A methionine on a helix of the toxin YhaV, from Acidobacteriota, lies among the polar and charged side chains that face a 65-residue helical minibinder. Structures and outcomes alike are computed rather than measured, and each effect on binding reflects how a predicted interface is rated.

Target (possibly one domain of the toxin): MVVNGWRLFAHRLFTQQLERLTSQVEALAAKDPEDYRNQPATKLLATIRRYIMEIIPKDPNAAEFRQGNTLGPDNRHWFRAKFHDRYRLFYRFSSHDKLIIYAWVNDEDSLRKAGSRTDPYAIFRNMLVSGSPPSSLDQLLRVSKEMPQTDTGFVSRPQEGKTKREARRKT

Starting binder: QSAKKILNIFLEDAAENIKPRKNLKGLPEAAKQLIRMYSKDLTEKDKKEAREKVRAVVRKFRRSQ

In silico complex, binder last:
Amino acid sequence: MVVNGWRLFAHRLFTQQLERLTSQVEALAAKDPEDYRNQPATKLLATIRRYIMEIIPKDPNAAEFRQGNTLGPDNRHWFRAKFHDRYRLFYRFSSHDKLIIYAWVNDEDSLRKAGSRTDPYAIFRNMLVSGSPPSSLDQLLRVSKEMPQTDTGFVSRPQEGKTKREARRKT
Amino acid sequence: QSAKKILNIFLEDAAENIKPRKNLKGLPEAAKQLIRMYSKDLTEKDKKEAREKVRAVVRKFRRSQ
């Protein structure tokens, strides 16, 4: 997937986090198709998709995405988006190779709170020290996949048979 | 289920990208934090298995030194 000349990649961790969140939203939609859009998980998924597909690719080097030394002095090449006050989505990019790699995002059980052991910076810093995601660009790319084109999406492809709308209308 | 898959991917990547001094420091703490983060969706068996995988990785590195 290419947006504003940037090739968009997702680390395996981020891909699974998106699949998990999407499955949660699909379950909410199946349970209550008239109200699921008001649920926090649905709003979070929509915001994450807007950041990774629109906002970050406009300028991944924007000053608002720089975290400085919060992940430690060796990790300044990691950036993050802030949304919904207490969420952090971590990524890096290469201007030379014109690519963005989305690596990890926190959830409601790891909200931003300075000094907390479940603070997203505390978690992601320890993950980086552990080697997952890998810090070198080459190693990171080897465990990442280019995101599919928008017409196929991460979690759903256009259905060539019966549509999900027809199935949902019968429930 | 999906929480277990995320945790396993983390542990697989950490094990594959092992650099002895970094992994021995960060891996136990990151695993604790991720187990806590996903605690509602992990069984006690899942948590136990993850902790044992961390110990196995750490033990392997200590023996190779």

Initially, the binder's first helix runs along target R12, L13, Q16, Q17 and R20 and places F10 against that methionine, M127. Its second helix reaches from target S130 to W104 and the loop bearing D107 and D109. Each step mutates the reference, the best binder so far, which changes only where stated.

Step 1, A3I, is predicted to weaken binding greatly. Binder A3 only grazes target R20, and with isoleucine no reliable binding arrangement emerges. The bulkier, β-branched residue may disturb the helix or its packing, but so faint a contact does not explain the loss.

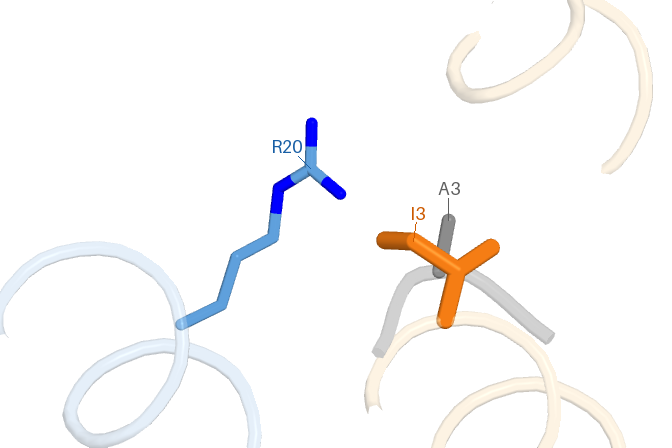
A3I beside target R20, with the old side chain gray, the new one orange and target residues blue. Here and below, any dashes link polar atoms that lie close in one sampled model; some don't hold up in repeat predictions, and the text doesn't count them.

In step 2, L34I, predicted affinity is lower. Both side chains rest against target M127 from the second helix, but binder Y38 loses its hydrogen bond to target Q17. Since the two residues are isomers, shape probably matters here beyond hydrophobicity.

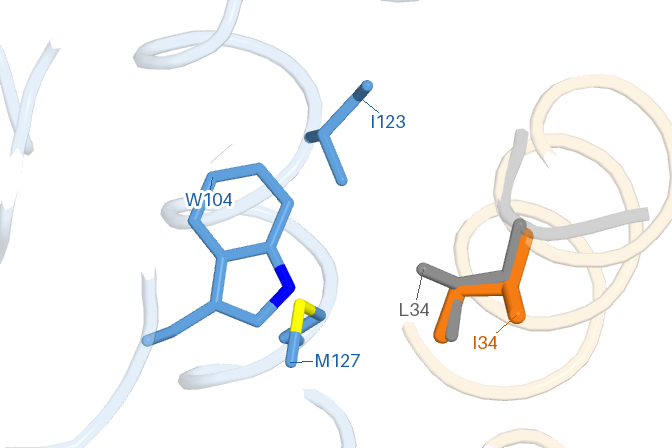
L34I with target W104, I123 and M127.

Step 3, G26A, is expected to enhance affinity, and it becomes the reference. The glycine scarcely reaches target N126, V129 and S130, whereas alanine packs against V129, and binder residues 26 and 27 both gain backbone hydrogen bonds to S130. The methyl group plausibly fills a small gap while steadying the second helix.

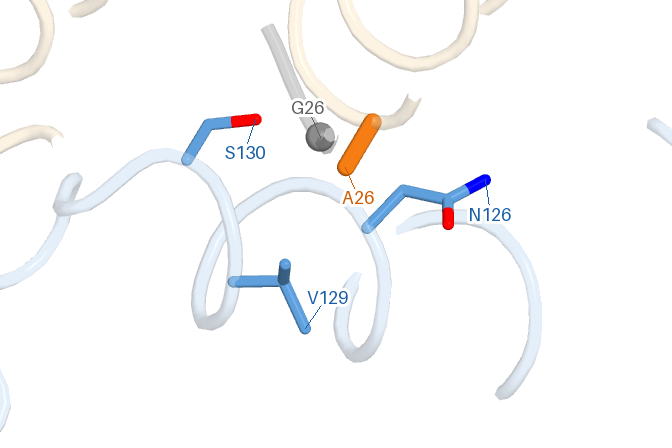
G26A with target N126, V129 and S130.

Step 4, S2E+K5E+M37S, comes out far behind in the prediction. Binder E2 and E5 keep their contacts with target R20 and Q16, respectively, and E2 adds a hydrogen bond to target S23. Binder M37, however, trades packing across target W104, N106, D107 and S110 for a serine hydrogen bond to D107. That lost coverage is a likely cost, although the mutations are not separated.

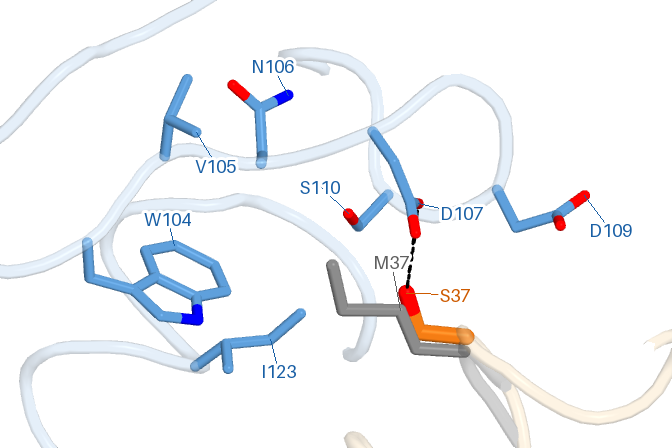
M37S with target W104, N106, D107, S110 and neighboring residues.

Step 5, L34F, is expected to give a weaker binder. The ring still touches target M127, and binder S2 and E29 gain contacts. However, binder A30 leaves M127, M37 leaves target N106, and A26 loses its backbone bond to target S130. Together with L34I, this suggests that leucine's shape seats the helix better than either replacement.

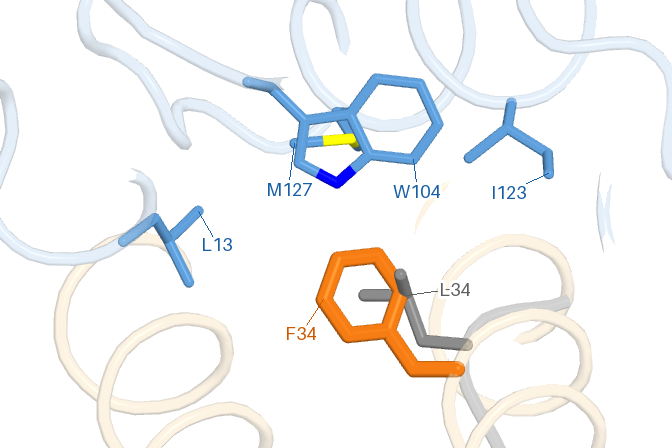
L34F with target L13, W104, I123 and M127.

With E12Q+D13Y+R36H in step 6, predicted affinity is much lower, and the binder has no dependable placement. In the reference, binder E12 and D13 both form salt bridges with target R12, D13 also hydrogen-bonds to target H11 and S132, and binder R36 lies against target T118. Removing both acids beside the arginine may be responsible, but no single mutation can be blamed.

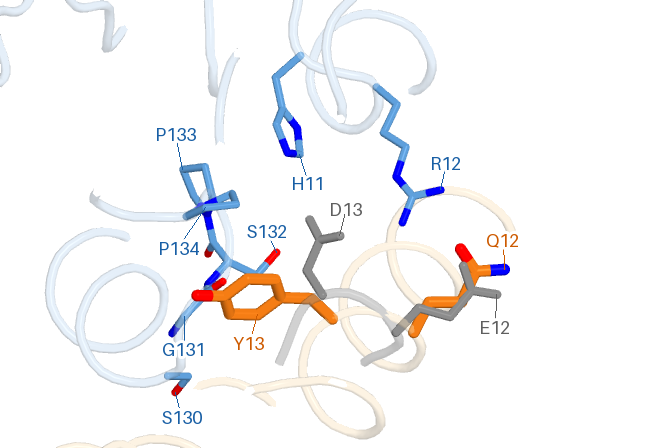
D13Y and E12Q, overlaid on the earlier design's pose, with target H11, R12 and S132.

Step 7, F10L+D13Q+N17D, is expected to reduce affinity sharply. No convincing complex is predicted. The mutations alter three neighboring sets of contacts: binder F10 with target M127, S130 and S132, binder D13 with target H11, R12 and S132, and binder N17, in a loop, with target G131 and P134. Their individual shares are unresolved.

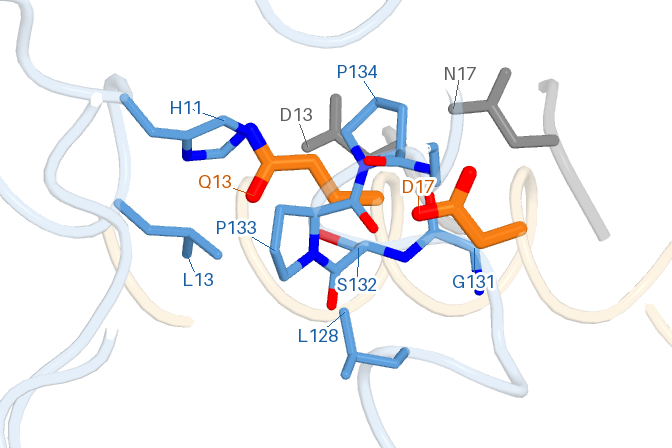
D13Q and N17D, overlaid on the earlier design's pose, with target H11, G131, S132 and P134.

Step 8, D13W, is predicted to weaken binding substantially. The tryptophan packs against target S132, P134 and V143 and hydrogen-bonds to the G131 backbone, but it gives up the salt bridge to R12 and the bonds to H11 and S132. Binder N17 also loses its hold on G131. Added surface apparently cannot replace a small acid here, consistent with both earlier variants that remove D13.

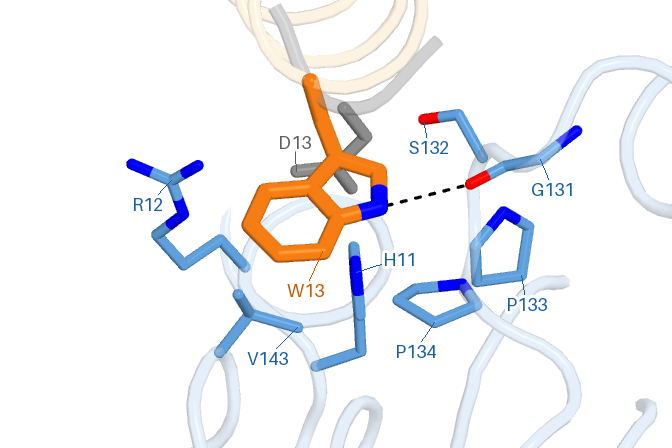
D13W with target H11, R12, G131, S132, P134 and V143.

Step 9, L27Y, comes out ahead in the prediction and is carried forward. Like leucine, the tyrosine packs against target S130 and makes a backbone hydrogen bond to it. Meanwhile, binder E12 loses its salt bridge to target R12, and D13 its bonds to target H11 and S132. These contacts do not account for the gain.

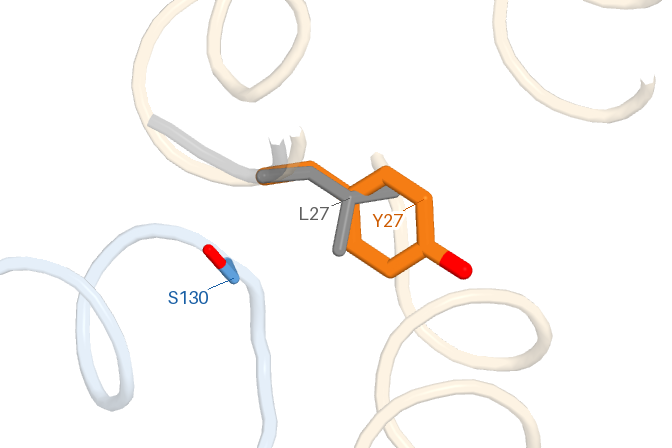
L27Y beside target S130.

For F10L alone, in step 10, predicted affinity is far lower. Binder F10 spans target M127, S130 and S132, and leucine leaves the binder without a trustworthy pose. A broad aromatic face, well suited to methionine's sulfur, probably provides a fit that leucine cannot. This mutation could by itself explain step 7.

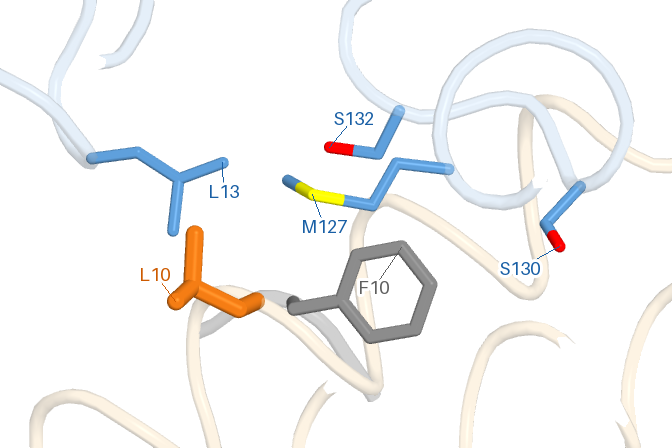
F10L, overlaid on the earlier design's pose, with target L13, M127, S130 and S132.

Step 11, N23S+A26G+Y27R, is expected to yield a much weaker binder. Binder N23 hydrogen-bonds to the backbone of target V129 and S130, while the shorter serine makes no lasting contact. Glycine gives up the packing on V129, arginine retains the contacts with S130, and binder L34 leaves target M127. The bonds lost in step 9 return, evidently without offsetting the combined changes.

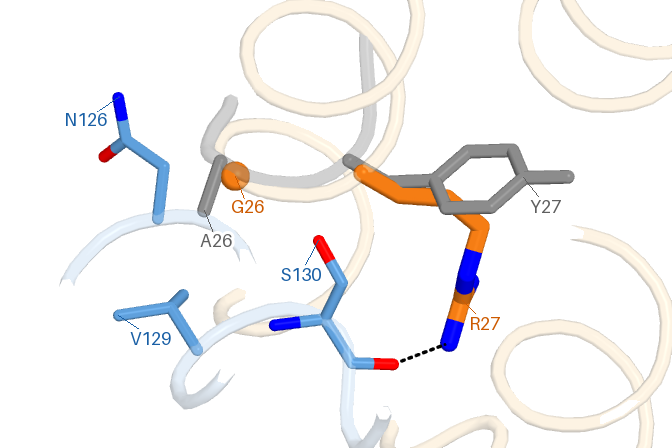
A26G and Y27R with target N126, V129 and S130.

Step 12, S2K+K5Q+Y27Q, falls well behind in the prediction. Binder K2 stays against target R20 and adds a salt bridge to target E19, but Q5 only brushes target Q16. Binder Q27 keeps its contacts with target S130, while A14 loses that residue and N23 loses its bond to target V129. As in step 11, losing the tyrosine may contribute, but it is not isolated.

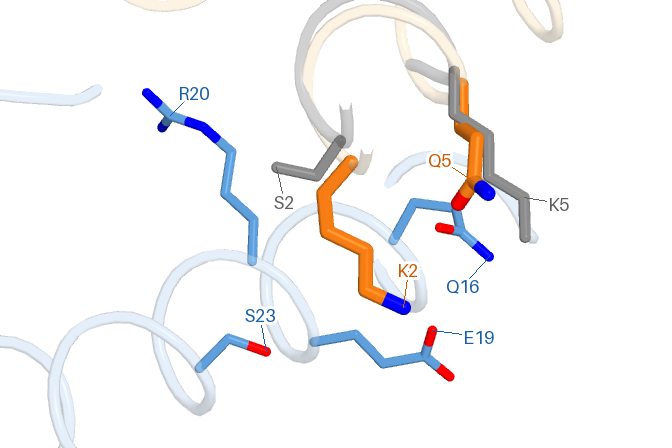
S2K and K5Q with target Q16, E19, R20 and S23.

Step 13, K5E, leaves predicted affinity essentially unchanged, and the lysine is retained. Either residue packs against the uncharged target Q16, so the sign of the charge seems unimportant. The drop in step 4 therefore more likely involves S2E or M37S.

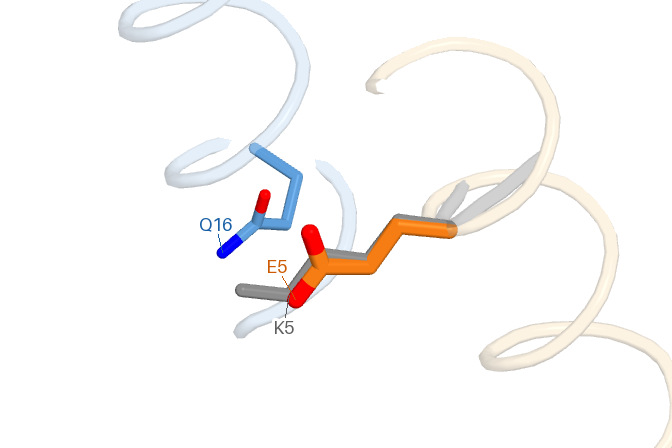
K5E beside target Q16.

Step 14, I6V+I9L+K40M, is expected to reduce affinity. In the first helix, the shorter V6 keeps target Q16 and Q17 but no longer reaches R20, and L9 keeps target R12 and L13 but leaves Q16. In the binder's loop, M40 cannot form the lysine's salt bridge to target D109 and has no persistent contact. Any of these losses could matter.

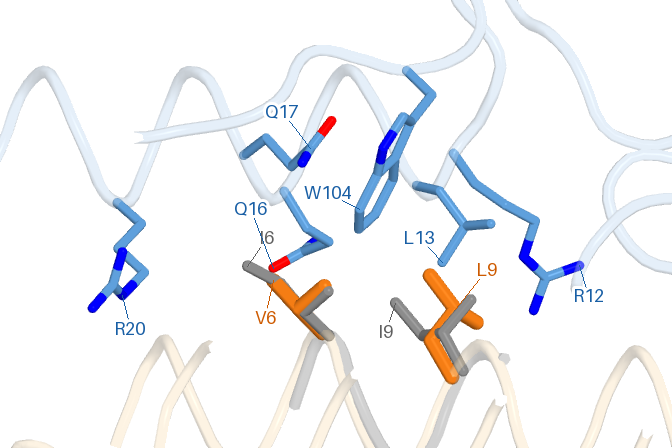
I6V and I9L with target R12, L13, Q16, Q17 and R20.

Step 15, I9L+N23Q+P28V, is predicted to strengthen binding, and all three mutations enter the reference. Binder L9 again packs against target R12 and L13. Binder Q23 keeps the bond to the target S130 backbone but not to V129, and residue 28 makes no stable target contact before or after. Binder S2 gains a hydrogen bond to target R20, and K22 and A26 gain packing on target V129 and N126, respectively, although F10 and A14 leave S130 and N17 loses its bond to target G131. Replacing proline may regularize the second helix, but no mutation can be credited alone. The presence of I9L here shifts suspicion in step 14 toward I6V and K40M.

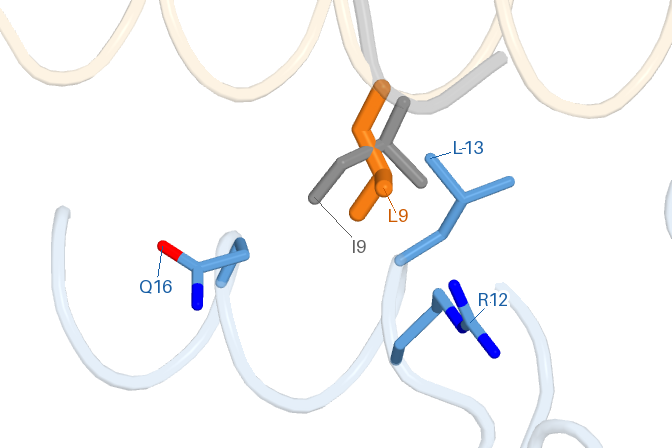
I9L with target R12, L13 and Q16.

Step 16, A30Y, is expected to make a far weaker binder. Binder A30 sits against target N126 and M127, and with tyrosine the prediction finds no secure arrangement. The two helices probably approach too closely to admit a ring.

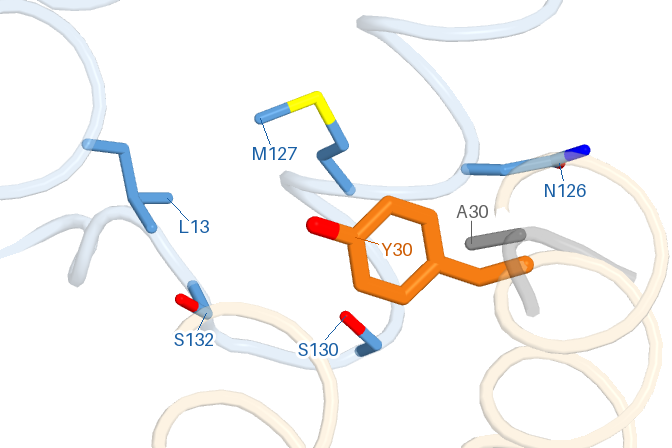
A30Y with target L13, N126, M127, S130 and S132.

In step 17, M37A+Y38F+K40M, predicted affinity is markedly lower. Alanine gives up the methionine's packing on target W104, D107 and S110, phenylalanine only skims target R20 where tyrosine packed against it, and the salt bridge to target D109 disappears. Farther away, binder S2 loses its bond to R20 and Q23 leaves target S130, suggesting that the combined changes loosen the wider interface.

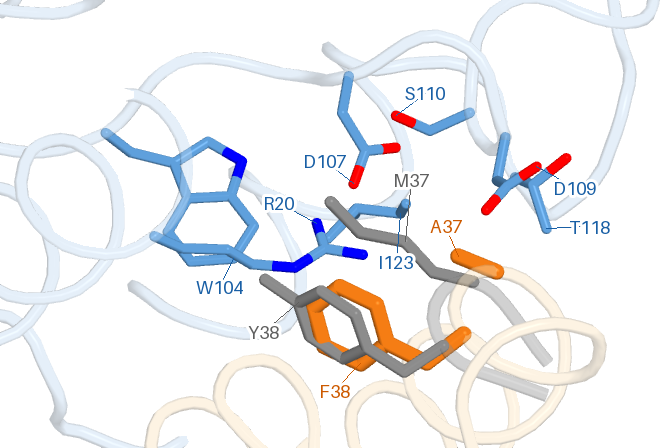
M37A and Y38F with target R20, W104, D107, D109 and S110.

Step 18 applies F10L to the current reference, and it again comes out far behind in the prediction. The phenylalanine here contacts target M127 and S132, and leucine yields no credible pose. The mutations of step 15 apparently do not relieve the dependence on this ring.

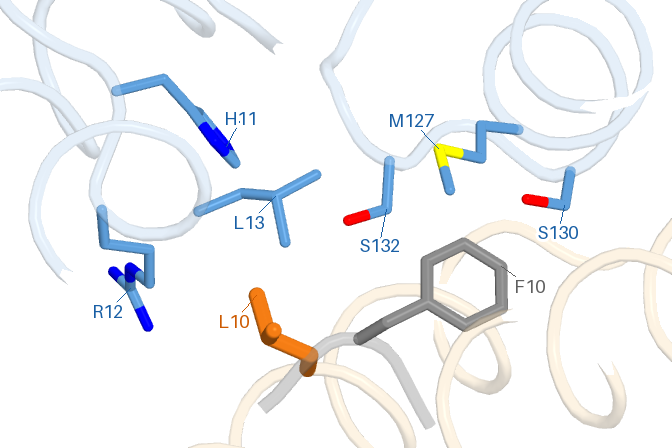
F10L with target L13, M127, S130 and S132.

The best design overall is that of step 15, carrying I9L+N23Q+G26A+L27Y+P28V. Its interface is confidently predicted, and it is expected to be a much stronger binder than the starting design.

Final binder: QSAKKILNLFLEDAAENIKPRKQLKAYVEAAKQLIRMYSKDLTEKDKKEAREKVRAVVRKFRRSQ

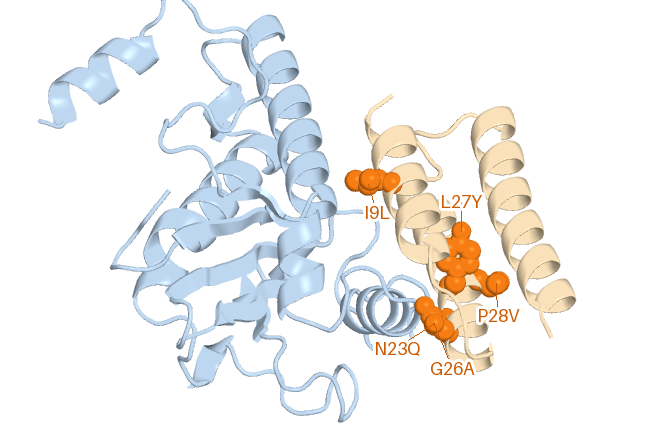
The final complex, with the target pale blue, the binder pale orange and side chains that differ from the start as orange spheres.

The predictions favor a close fit around target M127 and the N126–S132 stretch: phenylalanine at binder position 10, alanine at 26 and 30, and leucine at 34. They also favor tyrosine at 27, although neither it nor L34 is a steady contact in the final model. Aspartate at 13 is preferred opposite target R12, while position 5 tolerates either charge. Evidence from combined mutations, which is less certain, supports an amide at binder 23 for the target S130 backbone, I6 and Y38 against target R20, M37 across target W104, and K40 opposite target D109. The changes to avoid are losing the ring at binder 10, adding bulk at 3, 13 or 30, reshaping the leucine at 34, and stripping contacts from the 37–40 segment.